Interviewer: What surface does this minibinder cover?

Designer: It lies along a helix of the target, an excisionase family DNA binding protein from Micrococcaceae, and reaches a neighbouring helix end and loop. All structures and binding effects here are computed, not measured.

Interviewer: The target sequence is: MRFMRLDDVAEELGVTVSLVRNLVKTGELPAIQVGGRGMWRVEREDFEQYIQRQREAAQAAAAKYREENDVELDA

The binder starts as: MSERDREIRRILDDFEDAAKELARRGRPELARAFRRQVREIRAAIPEYTGLQILIPFRDLYREAEADPGVSPALLEEIRRILEAQARVANRE

The two are predicted to dock like this:
Amino acid sequence: MRFMRLDDVAEELGVTVSLVRNLVKTGELPAIQVGGRGMWRVEREDFEQYIQRQREAAQAAAAKYREENDVELDA
Amino acid sequence: MSERDREIRRILDDFEDAAKELARRGRPELARAFRRQVREIRAAIPEYTGLQILIPFRDLYREAEADPGVSPALLEEIRRILEAQARVANRE
């Protein structure tokens, strides 16, 4: 399916719809509003790109955190 | 260490225990994948949001769910650990 409802996104992530709605509200998850009220749609490609961005951001920040704090990975 | 970080460390310990059981039950590749995620996140817990931790483990759960060699009891155990992590993510 090319377009996802917010409850579809929440189900795939295993989280509440409220969390997903906040991602849309902050602009972290691109979505279009259809009709007037609360009818949001997310392109599957945008959802997949959001997931990939989260993986990359976490890895980059974690690597920087470990360098700055001298964390040992294989002690 | 914050209460949130302690909670995540306990969740990671539970995933480690599940990975040991996967290996013991003849699923070493899946076990290795779980342990790799645990190791990476454990090294830098404050840098991850609850959702960023949940995503890779939910992907691994789907792999386990699709694997006929993984018992229903072990799947249920992993699912309960995922639910604990989801509660962390939902509070953020």

What does L to Y at position 51 do?

Designer: It ranks far worse. L51, in binder helix 3, rests against target L13 and Y50, and the variant has no reliable bound structure. The rigid, bulky ring probably fits poorly there.

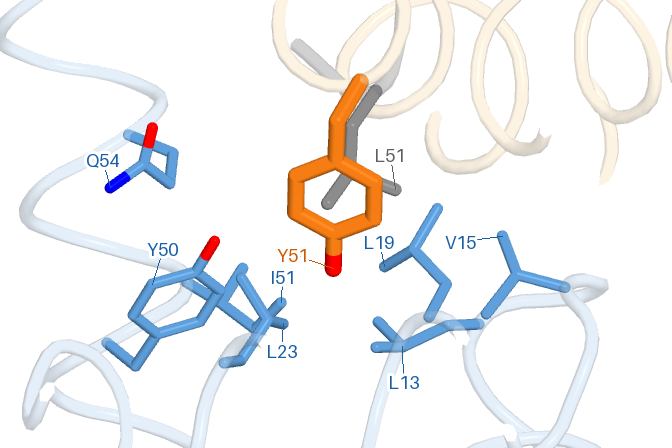
L to Y at position 51 near target L13 and Y50, with the old side chain gray, the new one orange and target residues blue. Dashes in these pictures mark polar contacts in a single prediction; a bond that most other predictions lack is treated as absent in the text.

Interviewer: And Q to H at position 52?

Designer: That is predicted to weaken binding greatly. Q52 hydrogen-bonds to target Q54 and touches A58, whereas histidine leaves the binder's placement uncertain. Its ring may lack the reach and flexibility needed.

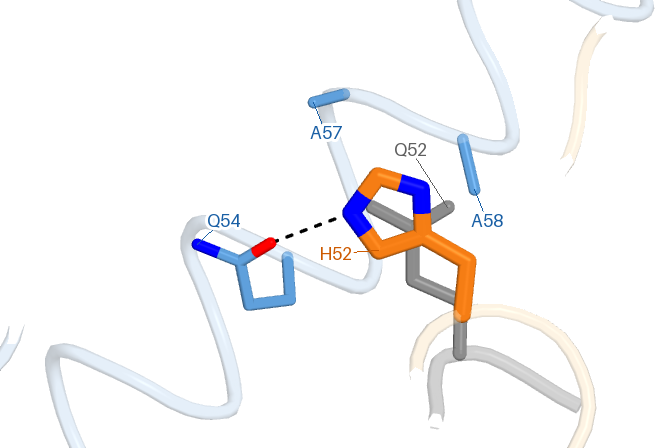
Q to H at position 52, beside target Q54 and A58.

Interviewer: What about E to D at position 47?

Designer: It ranks far worse. This binder loop residue lies against target A61 and Y65, but aspartate only grazes A61. Shortening the side chain may sacrifice packing while holding a charge near a nonpolar surface.

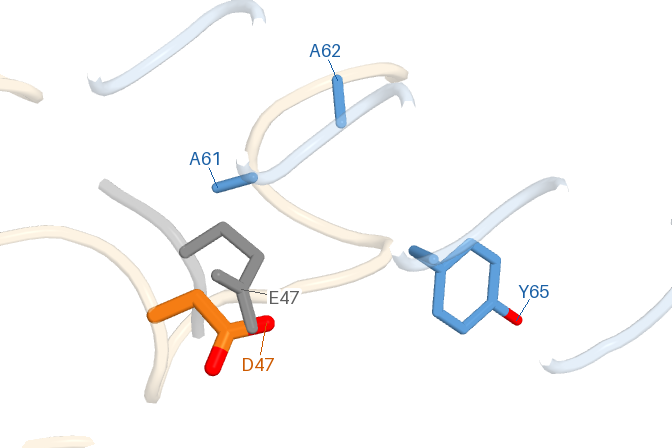
E to D at position 47, beside target A61 and Y65.

Interviewer: Q to M at position 52?

Designer: The ranking is about unchanged, so the parent sequence stays. Methionine gives up the hydrogen bond to target Q54 but lies across A57 and A58, suggesting that flexible, nonpolar packing can compensate.

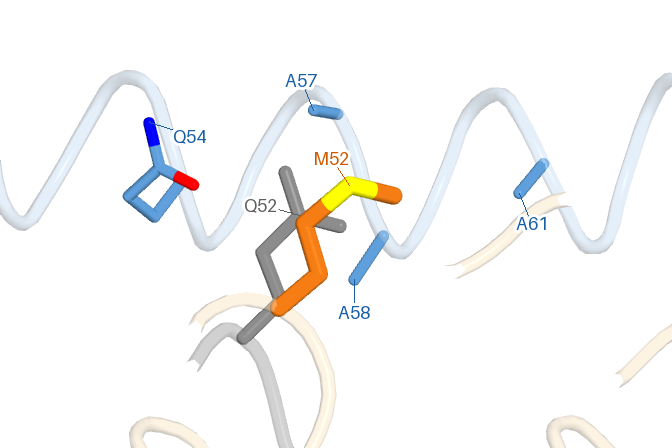
Q to M at position 52, near target Q54, A57 and A58.

Interviewer: How does D to E at position 59 fare?

Designer: It is predicted to strengthen binding and enters the parent sequence. Both acids form a salt bridge from helix 3 to target R55. The extra length may ease that pairing, and binder R58 gains a hydrogen bond to the backbone of target E11.

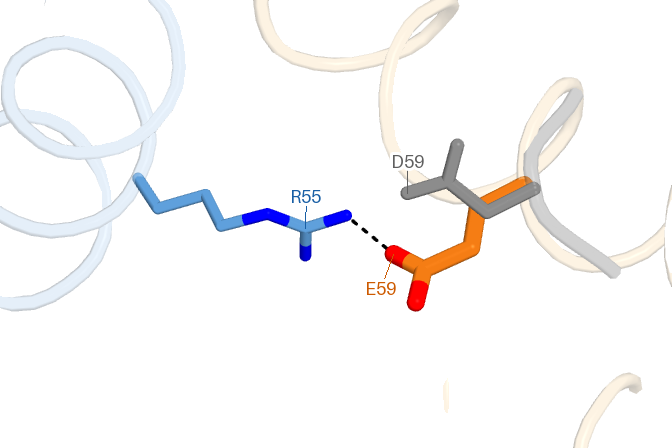
D to E at position 59, with target R55.

Interviewer: R to F at position 62?

Designer: This is expected to be a much weaker binder. R62 hydrogen-bonds to the backbone of target E12, which a phenyl ring cannot do. That loss may explain why no dependable complex emerges.

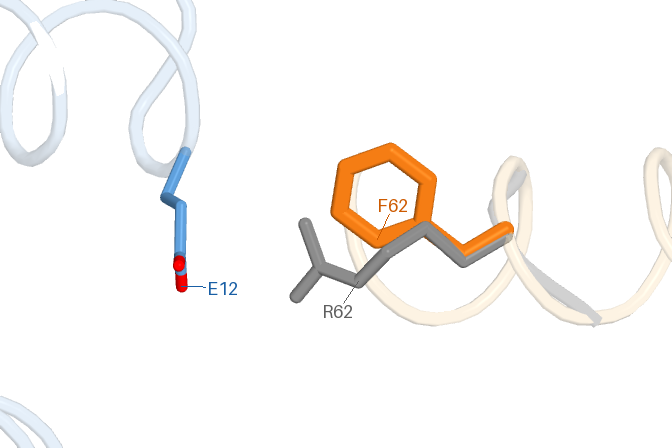
R to F at position 62 near target E12, with the variant laid onto the earlier design's pose.

Interviewer: What happens with R to T at position 39?

Designer: Predicted binding hardly changes, and the replacement is not kept. R39, in helix 2, hydrogen-bonds to the backbone of target D74, while threonine just brushes L73. That bond seems dispensable.

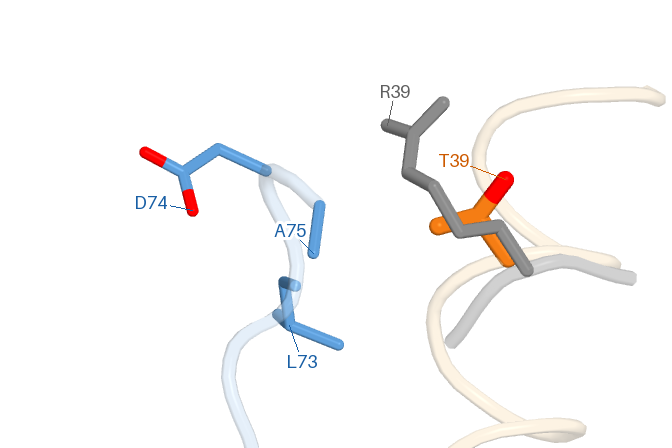
R to T at position 39, near target L73 and D74.

Interviewer: And R to M at position 39 with E to R at position 77?

Designer: The pair ranks better, and both join the parent sequence. M39 loses the bond to target D74, and neither it nor position 77, in helix 4, touches the target steadily. The contacts don't explain the gain, and neither replacement can be credited alone.

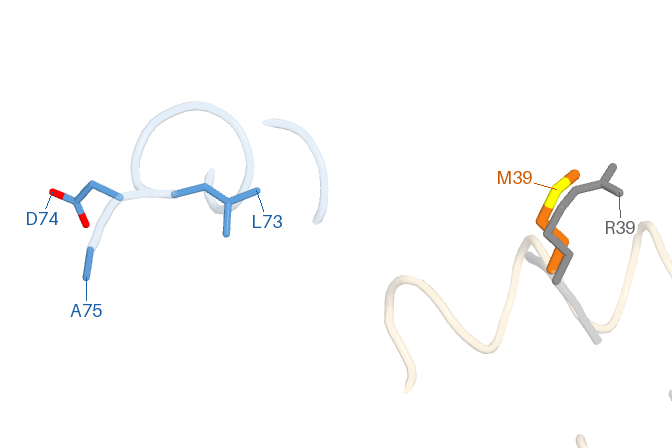
R to M at position 39, near target L73 and D74.

Interviewer: What about going back, E to D at position 59?

Designer: That is expected to reduce affinity, so E59 stays. The salt bridge to target R55 survives, but binder R58 loses its bond to the backbone of target L13. Again, the longer acid seems to help its neighbour sit well.

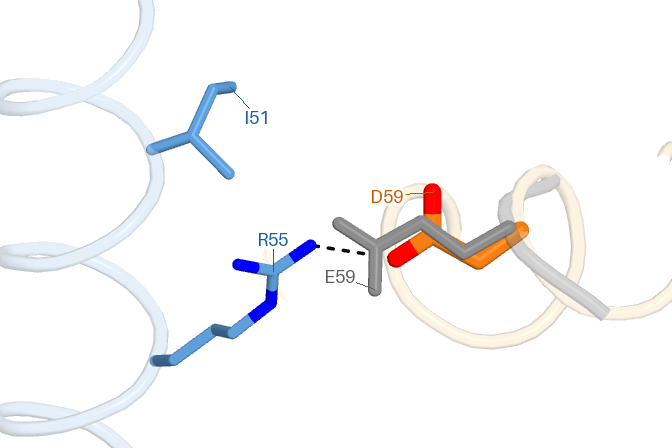
E to D at position 59, with target I51 and R55.

Interviewer: I to A at position 55?

Designer: It is predicted to diminish binding sharply. In the parent sequence, I55 nestles against target L13, I51 and Q54. With alanine there is no trustworthy bound arrangement, probably because a methyl group cannot fill that space.

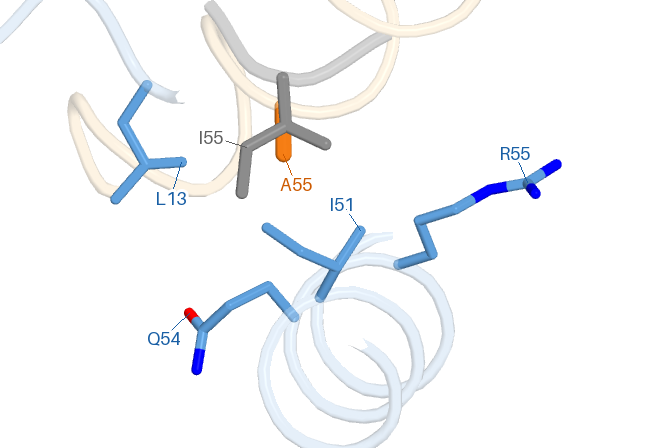
I to A at position 55, among target L13, I51 and Q54.

Interviewer: How about E to A at position 47?

Designer: This is expected to enhance affinity and is carried forward. Alanine keeps contact with target A61 and Y65, though not A62. Since aspartate fares so poorly, the likely lesson is that a short side chain suits this patch provided it is uncharged.

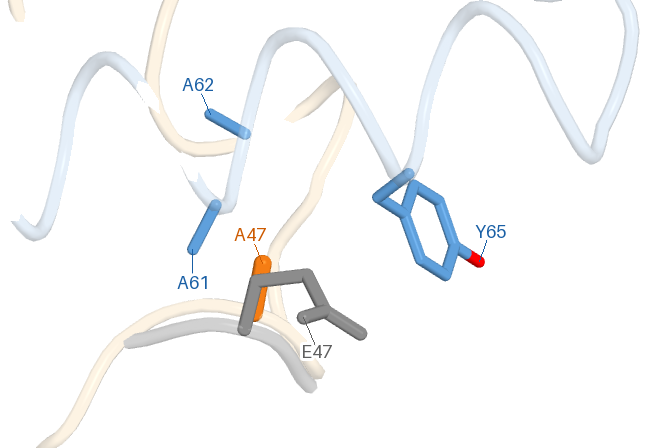
E to A at position 47, beside target A61, A62 and Y65.

Interviewer: A to W at position 43, with R to S at position 58?

Designer: The variant ranks worse. W43, in helix 2, settles against target V71, which alanine only skims. Serine, however, loses arginine's hydrogen bonds to the target backbone at E11, E12 and L13. That plausibly outweighs the new packing, though the effects aren't separated.

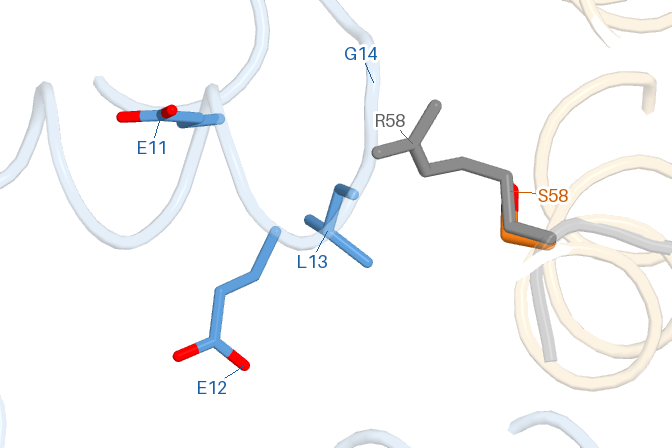
R to S at position 58, near target E11 through G14.

Interviewer: Q to M at position 52, with N to E at position 90?

Designer: Together they are predicted to weaken binding. M52 again trades target Q54 for A57. E90, in helix 4, keeps the hydrogen bonds to target T16 but shifts its packing from V15 to L19. Methionine alone is neutral in an earlier parent sequence, so suspicion falls on E90.

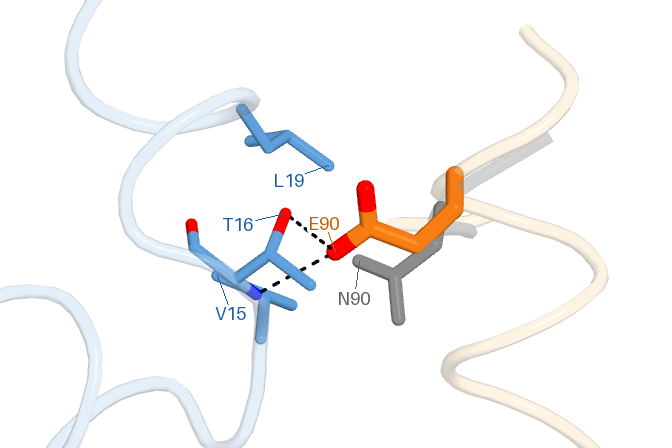
N to E at position 90, near target V15, T16 and L19.

Interviewer: And Q to N at position 52, with A to W at position 89?

Designer: That ranks far worse. The shorter N52 loses the bond to target Q54, while W89 presses on target V15 and L19, which alanine scarcely reaches. Binder R58 and R62 both lose bonding to the target backbone. Either replacement could be responsible.

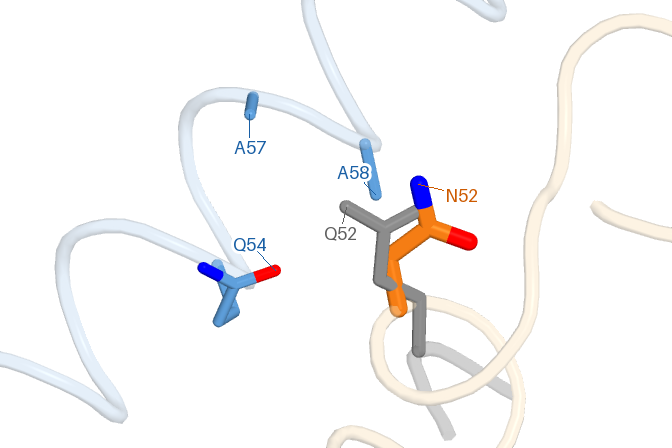
Q to N at position 52, beside target Q54 and A58.

Interviewer: What does A to L at position 89 do?

Designer: It is expected to give a weaker binder. Leucine gains packing against target L19, but binder N90 loses its hold on target V15 and the T16 backbone, and binder R58 its bond to target L13. Extra bulk here may push neighbouring contacts apart.

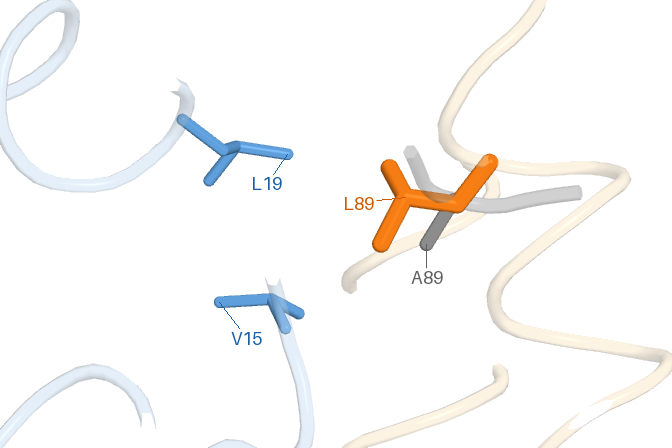
A to L at position 89, with target V15 and L19.

Interviewer: A to G at position 44, with N to R at position 90?

Designer: They are predicted to diminish binding greatly. In the binder loop, glycine lacks the methyl that meets target A62 and Y65. R90 still touches target T16, but loses the hydrogen bonds and the V15 contact. Both losses may contribute.

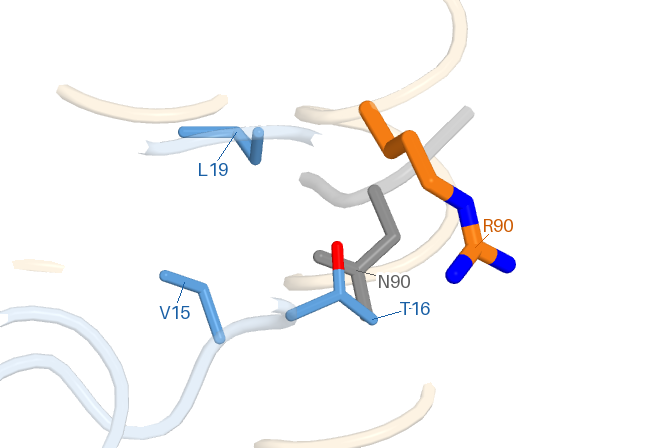
N to R at position 90, near target V15 and T16.

Interviewer: Q to M at position 52, with R to L at position 58?

Designer: This ranks far worse. M52 keeps target A58 without bonding to Q54. L58 touches target L13, but its side chain cannot hydrogen-bond to the backbone there. Given methionine's neutral result alone, losing arginine is the likelier cause.

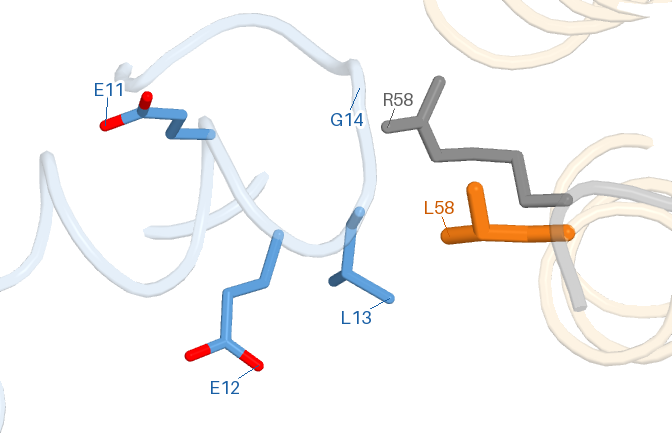
R to L at position 58, near target E11 through G14.

Interviewer: And L to M at position 51?

Designer: It ranks about the same, so leucine stays. L51 contacts target Y50, whereas methionine reaches L13, V15 and L19. A flexible nonpolar chain apparently adapts where tyrosine cannot.

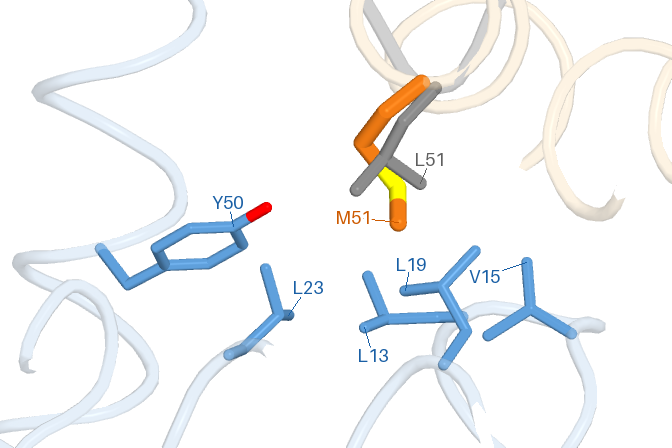
L to M at position 51, among target L13, V15, L19 and Y50.

Interviewer: Which design is best overall?

Designer: The one carrying M39, A47, E59 and R77, which ranks far better than the start and has a confidently predicted interface. Its sequence is: MSERDREIRRILDDFEDAAKELARRGRPELARAFRRQVMEIRAAIPAYTGLQILIPFRELYREAEADPGVSPALLERIRRILEAQARVANRE

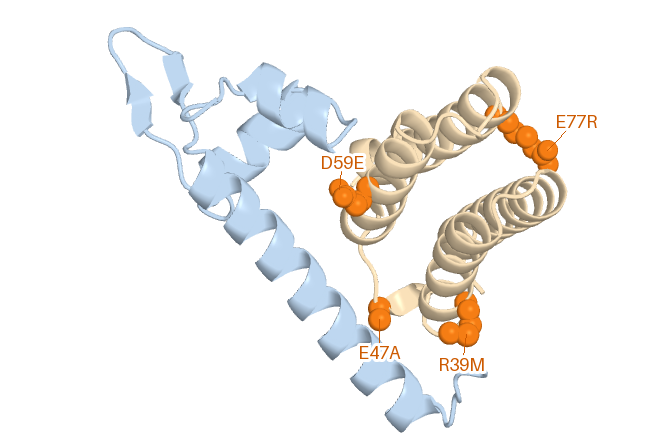
The final complex, with the target pale blue, the binder pale orange and side chains that differ from the start as orange spheres.

Interviewer: So what does this target want from a binder?

Designer: The predictions favor nonpolar packing along the target helix: small A44 and A47 alongside P46 and Y48, leucine or methionine at 51, and a substantial side chain like isoleucine at 55. Position 52 accepts glutamine or methionine.

They also favor arginines at binder positions 58 and 62, which can donate hydrogen bonds to backbone carbonyls where a target helix ends, and N90 against target T16. Glutamate beats aspartate at 59, although its salt bridge to target R55 is not a steady feature of the final model.

They disfavor tyrosine at 51, histidine at 52, aspartate at 47, alanine at 55, extra bulk at 89, and replacements that give up those backbone hydrogen bonds.